A binder to this site on the nucleoid-associated protein DIU67_03265, from the Terrabacteria group, has to handle two kinds of chemistry at once. An exposed strand edge offers backbone hydrogen bonds, while the neighboring loop and helix present valines, leucines and isoleucines bordered by acidic side chains. The structures and outcomes described here all came from computational prediction, with no experiment to confirm them.

Target sequence: MRQLLKQAQQMQQEMLAAQNELAQQRYEGSAGGGLVTAVVSGSQEVLEIKISPEVVDPSDVEMLEDLVVAAIRQAMENAAAAAAERLGGLTGGLGGLFG

Starting 82-residue minibinder: MKKRKIKSIRIERDEDNITFYIESDSPFSPEEILEVLRDFIEEFAEMFKELAKEGRLVDLSLINDPETGNLSLEMRFKPRDD

The predicted pose of the binder on its target:
Amino acid sequence: MRQLLKQAQQMQQEMLAAQNELAQQRYEGSAGGGLVTAVVSGSQEVLEIKISPEVVDPSDVEMLEDLVVAAIRQAMENAAAAAAERLGGLTGGLGGLFG
Amino acid sequence: MKKRKIKSIRIERDEDNITFYIESDSPFSPEEILEVLRDFIEEFAEMFKELAKEGRLVDLSLINDPETGNLSLEMRFKPRDD
Repeated sequence: MRQLLKQAQQMQQEMLAAQNELAQQRYEGSAGGGLVTAVVSGSQEVLEIKISPEVVDPSDVEMLEDLVVAAIRQAMENAAAAAAERLGGLTGGLGGLFG
Repeated sequence: MKKRKIKSIRIERDEDNITFYIESDSPFSPEEILEVLRDFIEEFAEMFKELAKEGRLVDLSLINDPETGNLSLEMRFKPRDD
């Protein structure tokens, strides 16, 4: 019983360290051939959005919104892939079991 | 309904940029960031149209700090000659 609790506590500490490491990393996504870029953290928080003047059009804000969503989604996909690789390596494939 | 509490809004201006600093009690979600962008562009629509006609807009950028709840929005442009 005590050895199982120790192993669970050690794994929790390693998971927390990995999550903190991921939160300090940044991932980029883009849309419109680079007209909009987004940066997210490894914990999937949106940190930066940069918008080229060509898509800043008050008469078509929907297009800008669509490009921003696409850039954020790509950045989040890149962050998720990196997190799955980092946590999967740590947990010996538990990430695959959780999906 | 959940309500975001805005603590402060501060504006800095000079010849080639305008920066809005928004301080809130919680981090901005992606959906809220889109709302900020739309509201900003619509509020300053005439300015953006004028800058675009003159080719003076350089870029528009947003920086979100989830740890503090701070968000900044910077519009950079070339100065007018007059």

The starting design paired its third strand with the target's strand edge and laid its helix alongside. Each candidate was built from, and compared with, the parent, meaning the best design up to then. Substitutions are always in the binder, and target residues are identified as such.

## Candidate 1: positions 34 and 60

The substitutions were Leu34 to Arg and Leu60 to Glu. Leu34, in the helix, had rested on target Glu65, Val68 and Val69, while Leu60 had packed against target Ile51 and paired with its backbone. Together they were predicted to destabilize the complex severely, and no reliable binding mode emerged. Placing charges against hydrophobic surfaces was probably costly, though either could have been responsible.

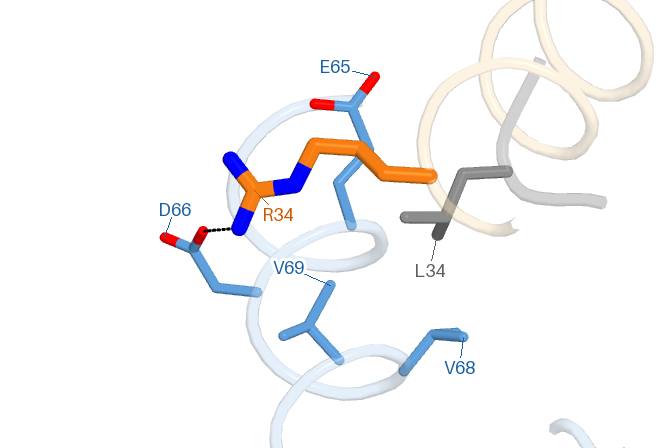
Leu34 to Arg beside target Glu65, Val68 and Val69, with the old side chain gray, the new one orange and the target blue. Here and below, any dashes link polar atoms that lie close in one sampled model; the description keeps to bonds found in a majority of the models.

## Candidate 2: positions 64 and 66

Asn64 to Asp came with Pro66 to Ala. Asn64 had hydrogen-bonded to the backbone of target Val46 and Leu47, and Pro66 had leaned on target Glu45 and Leu47. Strong destabilization was predicted, with the binder's placement left uncertain. Aspartate lacks asparagine's side-chain hydrogen-bond donor and adds negative charge near target Glu45, which may explain it.

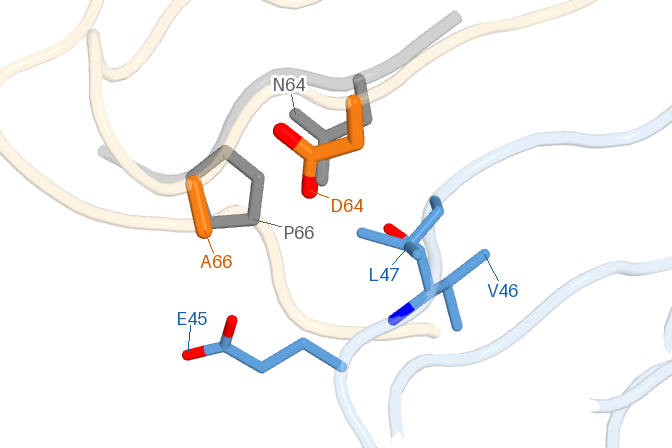
Asn64 to Asp and Pro66 to Ala near target Glu45, Val46 and Leu47.

## Candidate 3: positions 30, 41, 63 and 64

This combined Pro30 to Leu, Ile41 to Tyr, Ile63 to Tyr and Asn64 to Met. Pro30 and Asn64 had contacted target Val46, Ile41 had touched target Pro58, and Ile63 had only grazed the target strand. The complex was predicted to be far less stable. Tyr41 spread across the target's Val56 to Leu64 stretch, Leu30 reached target Ile72, and Tyr63 met target Glu48 and Lys50. However, Met64 lost the hydrogen bond to target Val46, and Leu37 left target Ile51, so the added bulk may have disturbed the fit.

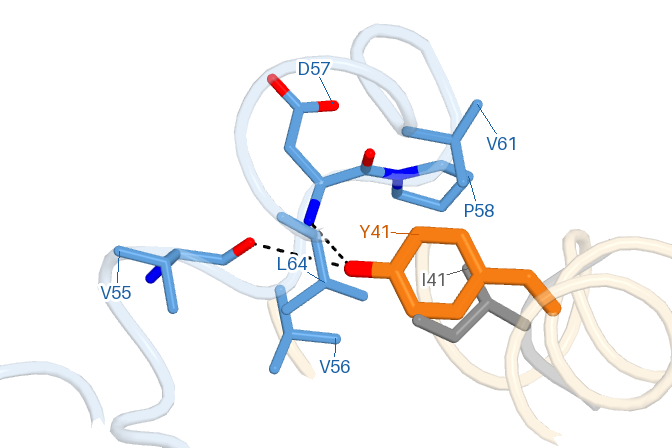
Ile41 to Tyr among target Val56, Asp57, Pro58, Val61 and Leu64.

## Candidate 4: positions 33, 59, 60 and 62

Here the changes were Ile33 to Thr, Asp59 to Tyr, Leu60 to Ile and Leu62 to Phe. Ile33 had covered target Val46, Asp59 had made little contact, and the leucines had paired with the backbone of target Ile51 and Ile49. The model predicted a large loss of stability and could not dock the binder convincingly. Reshaping the side chains along the paired strand possibly spoiled its fit.

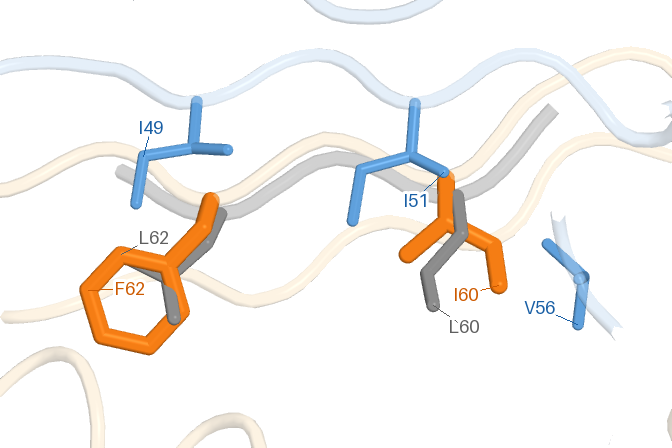
Leu60 to Ile and Leu62 to Phe opposite target Ile49, Ile51 and Val56.

## Candidate 5: positions 59 and 63

Asp59 to Ser and Ile63 to Lys altered strand residues that had only brushed the target. Predicted stability was essentially unchanged, and the parent was retained. Lys63 lay against target Glu48 while Ser59 remained peripheral, suggesting that these positions had some latitude.

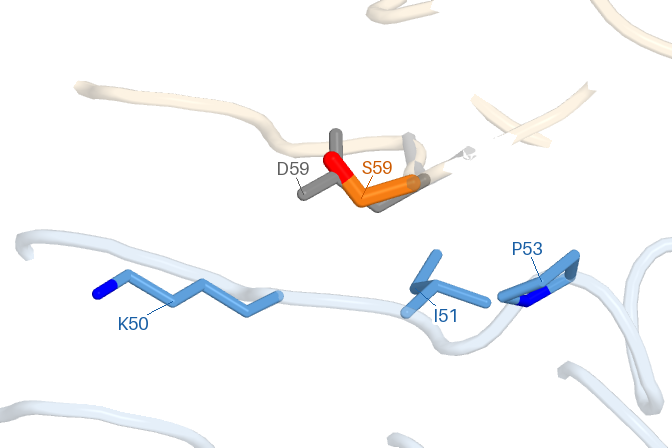
Asp59 to Ser near target Lys50, Ile51 and Pro53.

## Candidate 6: positions 30, 34, 49 and 62

The set was Pro30 to Leu, Leu34 to Tyr, Lys49 to Arg and Leu62 to Lys. The original residues had contacted target Val46, the target helix, target Pro58 and the backbone of target Ile49, respectively. It was predicted to destabilize the complex greatly, leaving no dependable arrangement. Crowding at 34 or a charge beside target Ile49 were plausible causes.

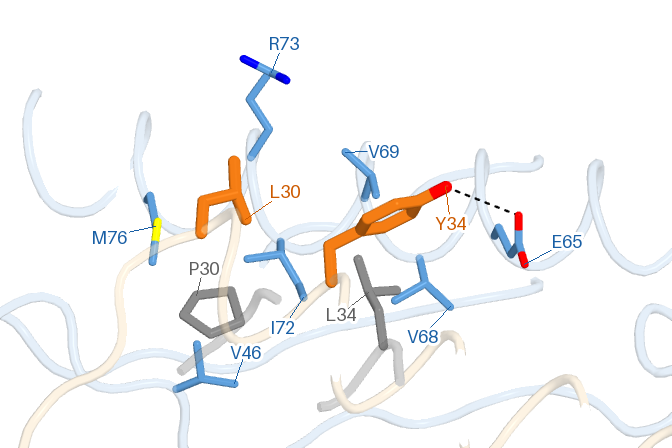
Leu34 to Tyr and Pro30 to Leu near target Val46, Glu65, Val68, Val69 and Ile72.

## Candidate 7: positions 20, 41, 52 and 61

Phe20 to Leu, Ile41 to Met, Ala52 to Ile and Ser61 to Val were made together. Ile41 had touched target Pro58, Ser61 had skimmed target Ile49 and Lys50, and the others had no consistent contact. The combination was predicted to stabilize the complex and became the parent.

Met41 extended over target Val56, Asp57, Pro58, Val61 and Leu64. Binder Val61 packed on target Lys50, Ile52 approached target Val56, and Leu20 stayed out of the interface. Flexible methionine probably suited this uneven, largely nonpolar patch, although its contribution was not isolated.

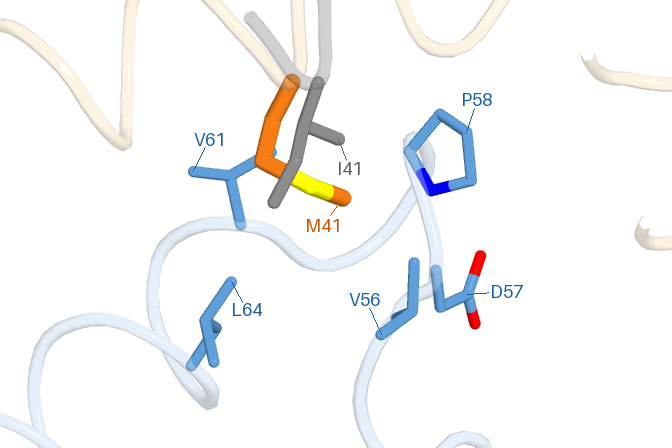
Ile41 to Met beside target Val56, Asp57, Pro58, Val61 and Leu64.

## Candidate 8: positions 38 and 58

Arg38 to Ala was paired with Val58 to Ala. Arg38 had packed on target Val61 and formed a salt bridge with target Glu65, whereas Val58 had hardly met target Pro53. The prediction was a less stable complex. Ala38 scarcely reached either partner, making the lost charge pairing and packing the likelier cause.

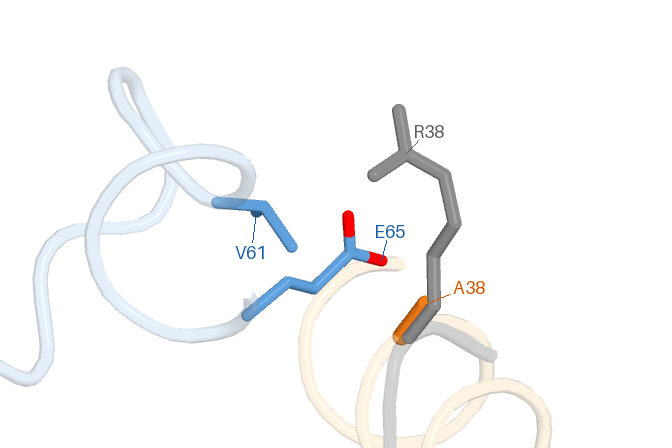
Arg38 to Ala facing target Val61 and Glu65.

## Candidate 9: positions 22 and 59

Ile22 to Val changed a residue outside the interface, and Asp59 to Ser changed one that, in this parent, formed a salt bridge with target Lys50. Predicted stability held level, so the parent stayed. Ser59 gave up the bridge, which apparently had contributed little.

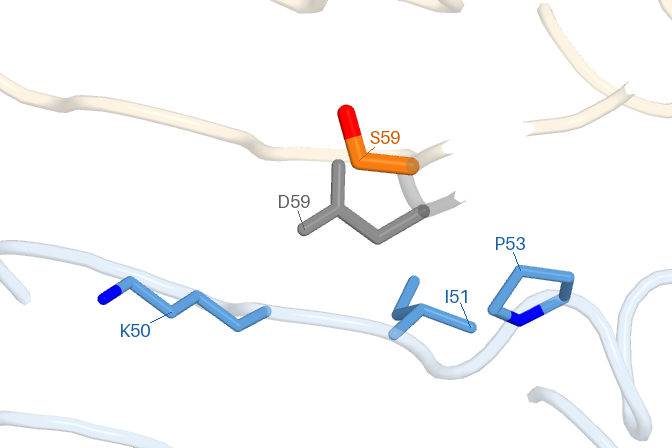
Asp59 to Ser beside target Lys50, Ile51 and Pro53.

## Candidate 10: positions 41 and 59

Met41 to Ala accompanied Asp59 to Ser, replacing the residues that had covered the target's Val56 to Leu64 patch and paired with target Lys50. This was predicted to destabilize the complex. Ala41 touched only target Val61, and Leu60 slipped off target Val56. Since Ser59 had been tolerated in other combinations, the uncovered patch was probably responsible.

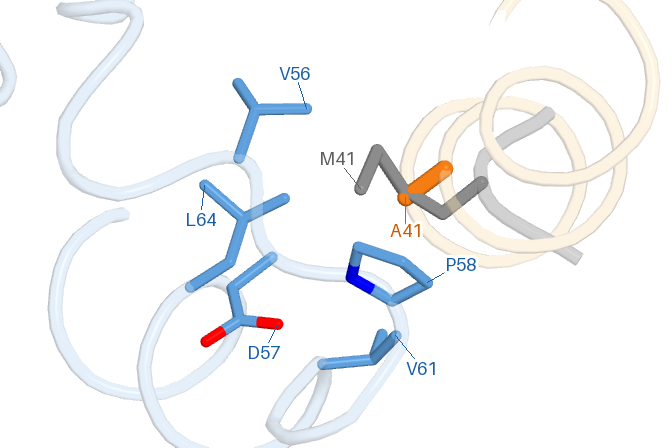
Met41 to Ala against target Val56, Pro58, Val61 and Leu64.

## Candidate 11: positions 38 and 63

Arg38 to Ala was combined with Ile63 to Asn. The arginine had engaged target Val61 and Glu65, and the isoleucine had rested on target Glu48. Predicted stability fell, and both replacements made only marginal contact. Two different candidates had now declined with Ala38, strengthening the case for arginine.

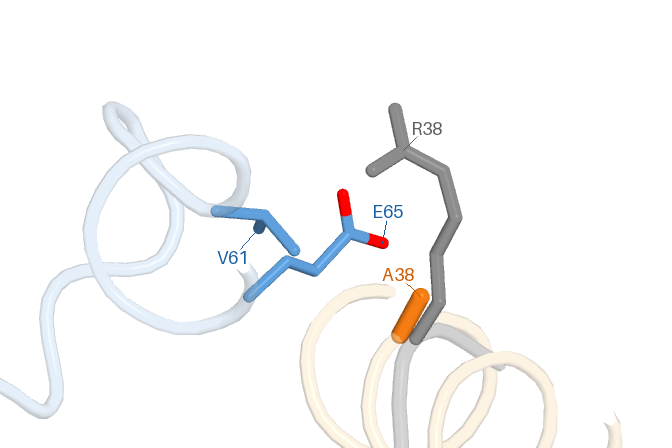
Arg38 to Ala next to target Val61 and Glu65.

## Candidate 12: positions 33 and 48

Ile33 to Met and Phe48 to Ile both lay in the helix. Ile33 had packed on target Val46, while Phe48 had no lasting contact in this parent. The pair was predicted to stabilize the complex and was carried forward as the new parent.

Met33 spanned target Val46 and Ile49, Ile48 settled on target Pro58, and Leu62 gained packing on target Ile49. The helix may have seated more snugly, but the benefit could not be assigned to either substitution.

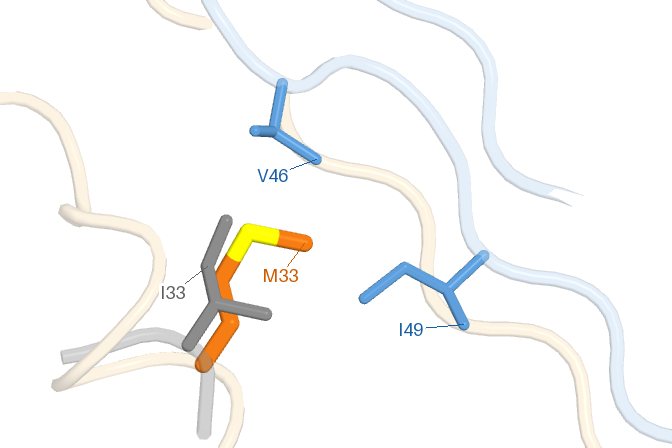
Ile33 to Met near target Val46 and Ile49.

## Candidate 13: positions 31 and 66

Glu31 to Ala affected a residue with no regular target contact, and Pro66 to Ile one resting on target Glu45 and Leu47. The pair made no appreciable difference to predicted stability and was not kept. Ile66 made the same contacts, so the proline ring seemed dispensable.

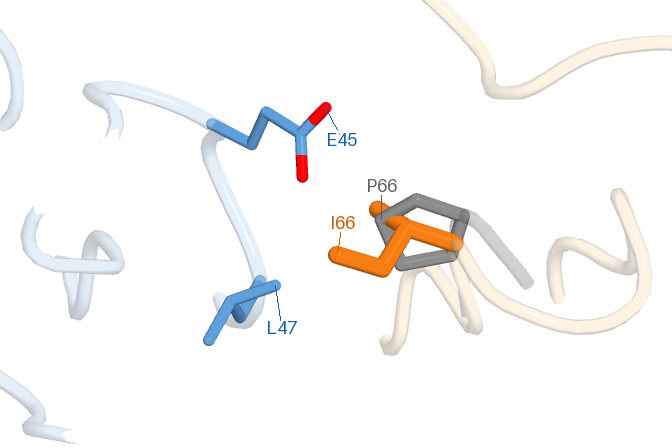
Pro66 to Ile beside target Glu45 and Leu47.

## Candidate 14: positions 42 and 49

This one carried Glu42 to Asn and Lys49 to Asp. Only Lys49 had been in steady contact, with target Pro58. The complex was predicted to be about as stable as before, and the parent remained. Asp49 kept that contact but sat near the like charge of target Asp57, a repulsion perhaps softened by water.

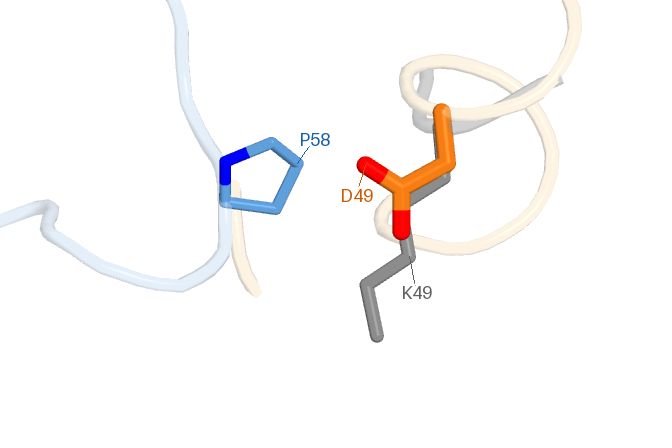
Lys49 to Asp near target Pro58.

## Candidate 15: positions 34, 41, 45 and 60

The substitutions were Leu34 to Tyr, Met41 to Leu, Ala45 to Met and Leu60 to Tyr. Leu34 had packed on target Glu65 and Val68, Met41 on the patch around target Pro58, and Leu60 on target Ile51 and Val56, while Ala45 had grazed target Pro58. Severe destabilization was predicted, with no trustworthy docking. The larger side chains may have overfilled the interface.

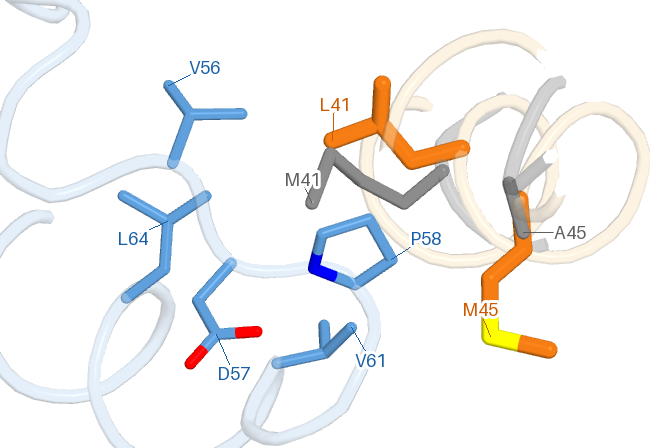
Met41 to Leu and Ala45 to Met near target Val56, Pro58, Val61 and Leu64, with the variant superimposed on the parent's pose.

## Candidate 16: positions 11 and 30

Ile11 to Leu lay away from the target, and Pro30 to Ala replaced a residue touching target Val46. Stability was predicted to stay much the same, leaving the parent in place. Ala30 only brushed target Val46 and Ile72, suggesting that proline's packing was minor.

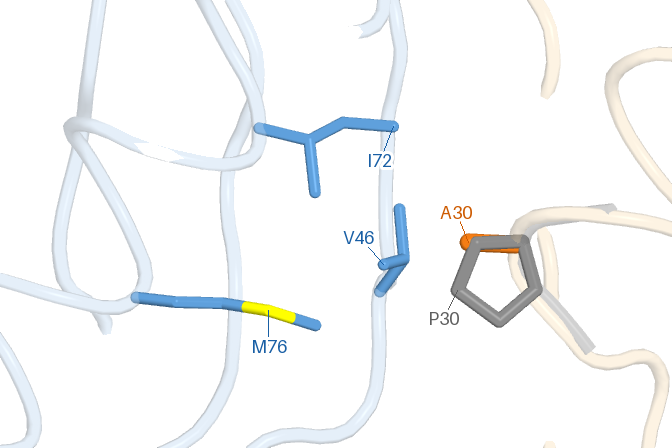
Pro30 to Ala near target Val46, Ile72 and Met76.

## Candidate 17: positions 41, 45, 48 and 66

Met41 to Val, Ala45 to Ser, Ile48 to Trp and Pro66 to Arg came together. The first three residues had surrounded target Pro58, and Pro66 had contacted target Glu45 and Leu47. The model predicted a much less stable complex. Arg66 gained a salt bridge with target Glu45 and Trp48 reached target Val56, but Val41 fell short of target Leu64. Leu57 and Leu60 also left target Val56, and Leu62 lost its packing on target Ile49, so the tryptophan may have displaced better contacts.

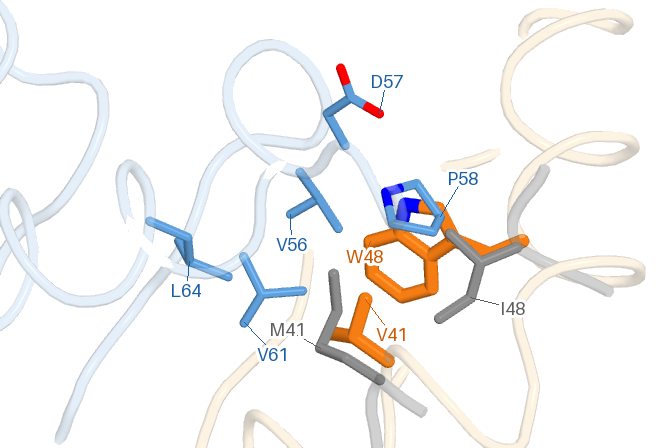
Met41 to Val and Ile48 to Trp around target Val56, Pro58, Val61 and Leu64.

## Candidate 18: positions 5 and 66

Lys5 to Ile changed a loop residue clear of the interface, and Pro66 to Ile changed the neighbor of target Glu45 and Leu47. Predicted stability showed no real shift, and neither was adopted. Ile66 again reproduced proline's contacts, which probably explained the tolerance.

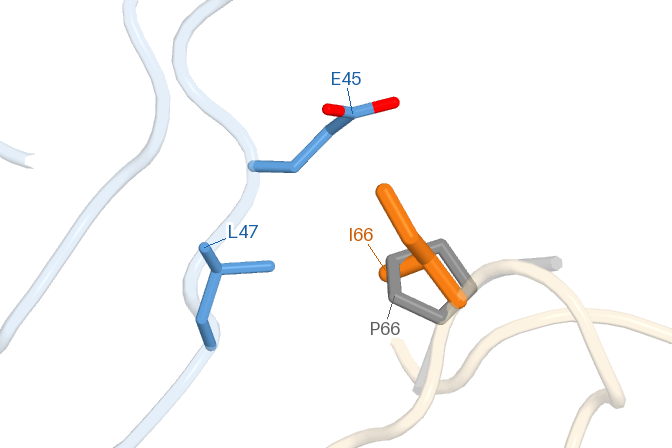
Pro66 to Ile against target Glu45 and Leu47.

## The design and the site

The best design was candidate 12, which had a confidently modelled interface and was predicted to form a more stable complex than the start. It carried Phe20 to Leu, Ile33 to Met, Ile41 to Met, Phe48 to Ile, Ala52 to Ile and Ser61 to Val.

Final sequence: MKKRKIKSIRIERDEDNITLYIESDSPFSPEEMLEVLRDFMEEFAEMIKELIKEGRLVDLVLINDPETGNLSLEMRFKPRDD

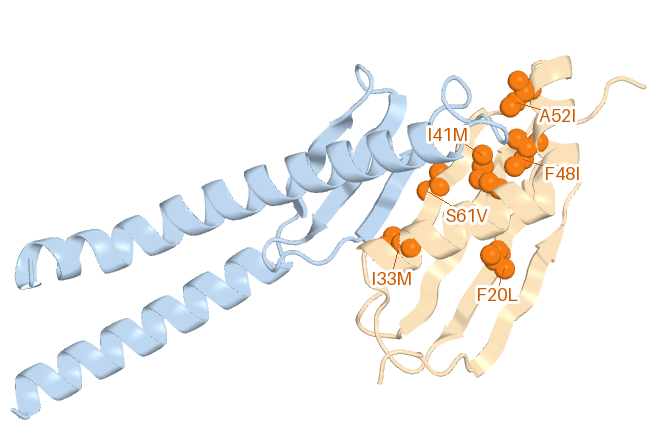
The final complex, with the target pale blue, the binder pale orange and side chains that differ from the start as orange spheres.

The predictions favored a binder strand paired through Leu60, Leu62 and Asn64 with target Ile51, Ile49 and Leu47, with the asparagine also hydrogen-bonding to target Val46. On the helix, they favored aliphatic cover: methionine at 33 over target Val46 and Ile49, leucines at 34 and 37, methionine at 41 across target Val56, Pro58, Val61 and Leu64, and isoleucine at 48 on target Pro58. Arginine at 38, facing target Glu65, appeared to be the charge worth keeping, whereas binder positions 30, 49, 59 and 66 each accepted an alternative.

They disfavored candidates that shortened 38 or 41, replaced Asn64, put charges at 34, 60 or 62, or introduced large aromatics between the chains. Because substitutions always came in groups, these preferences were inferred from patterns across candidates.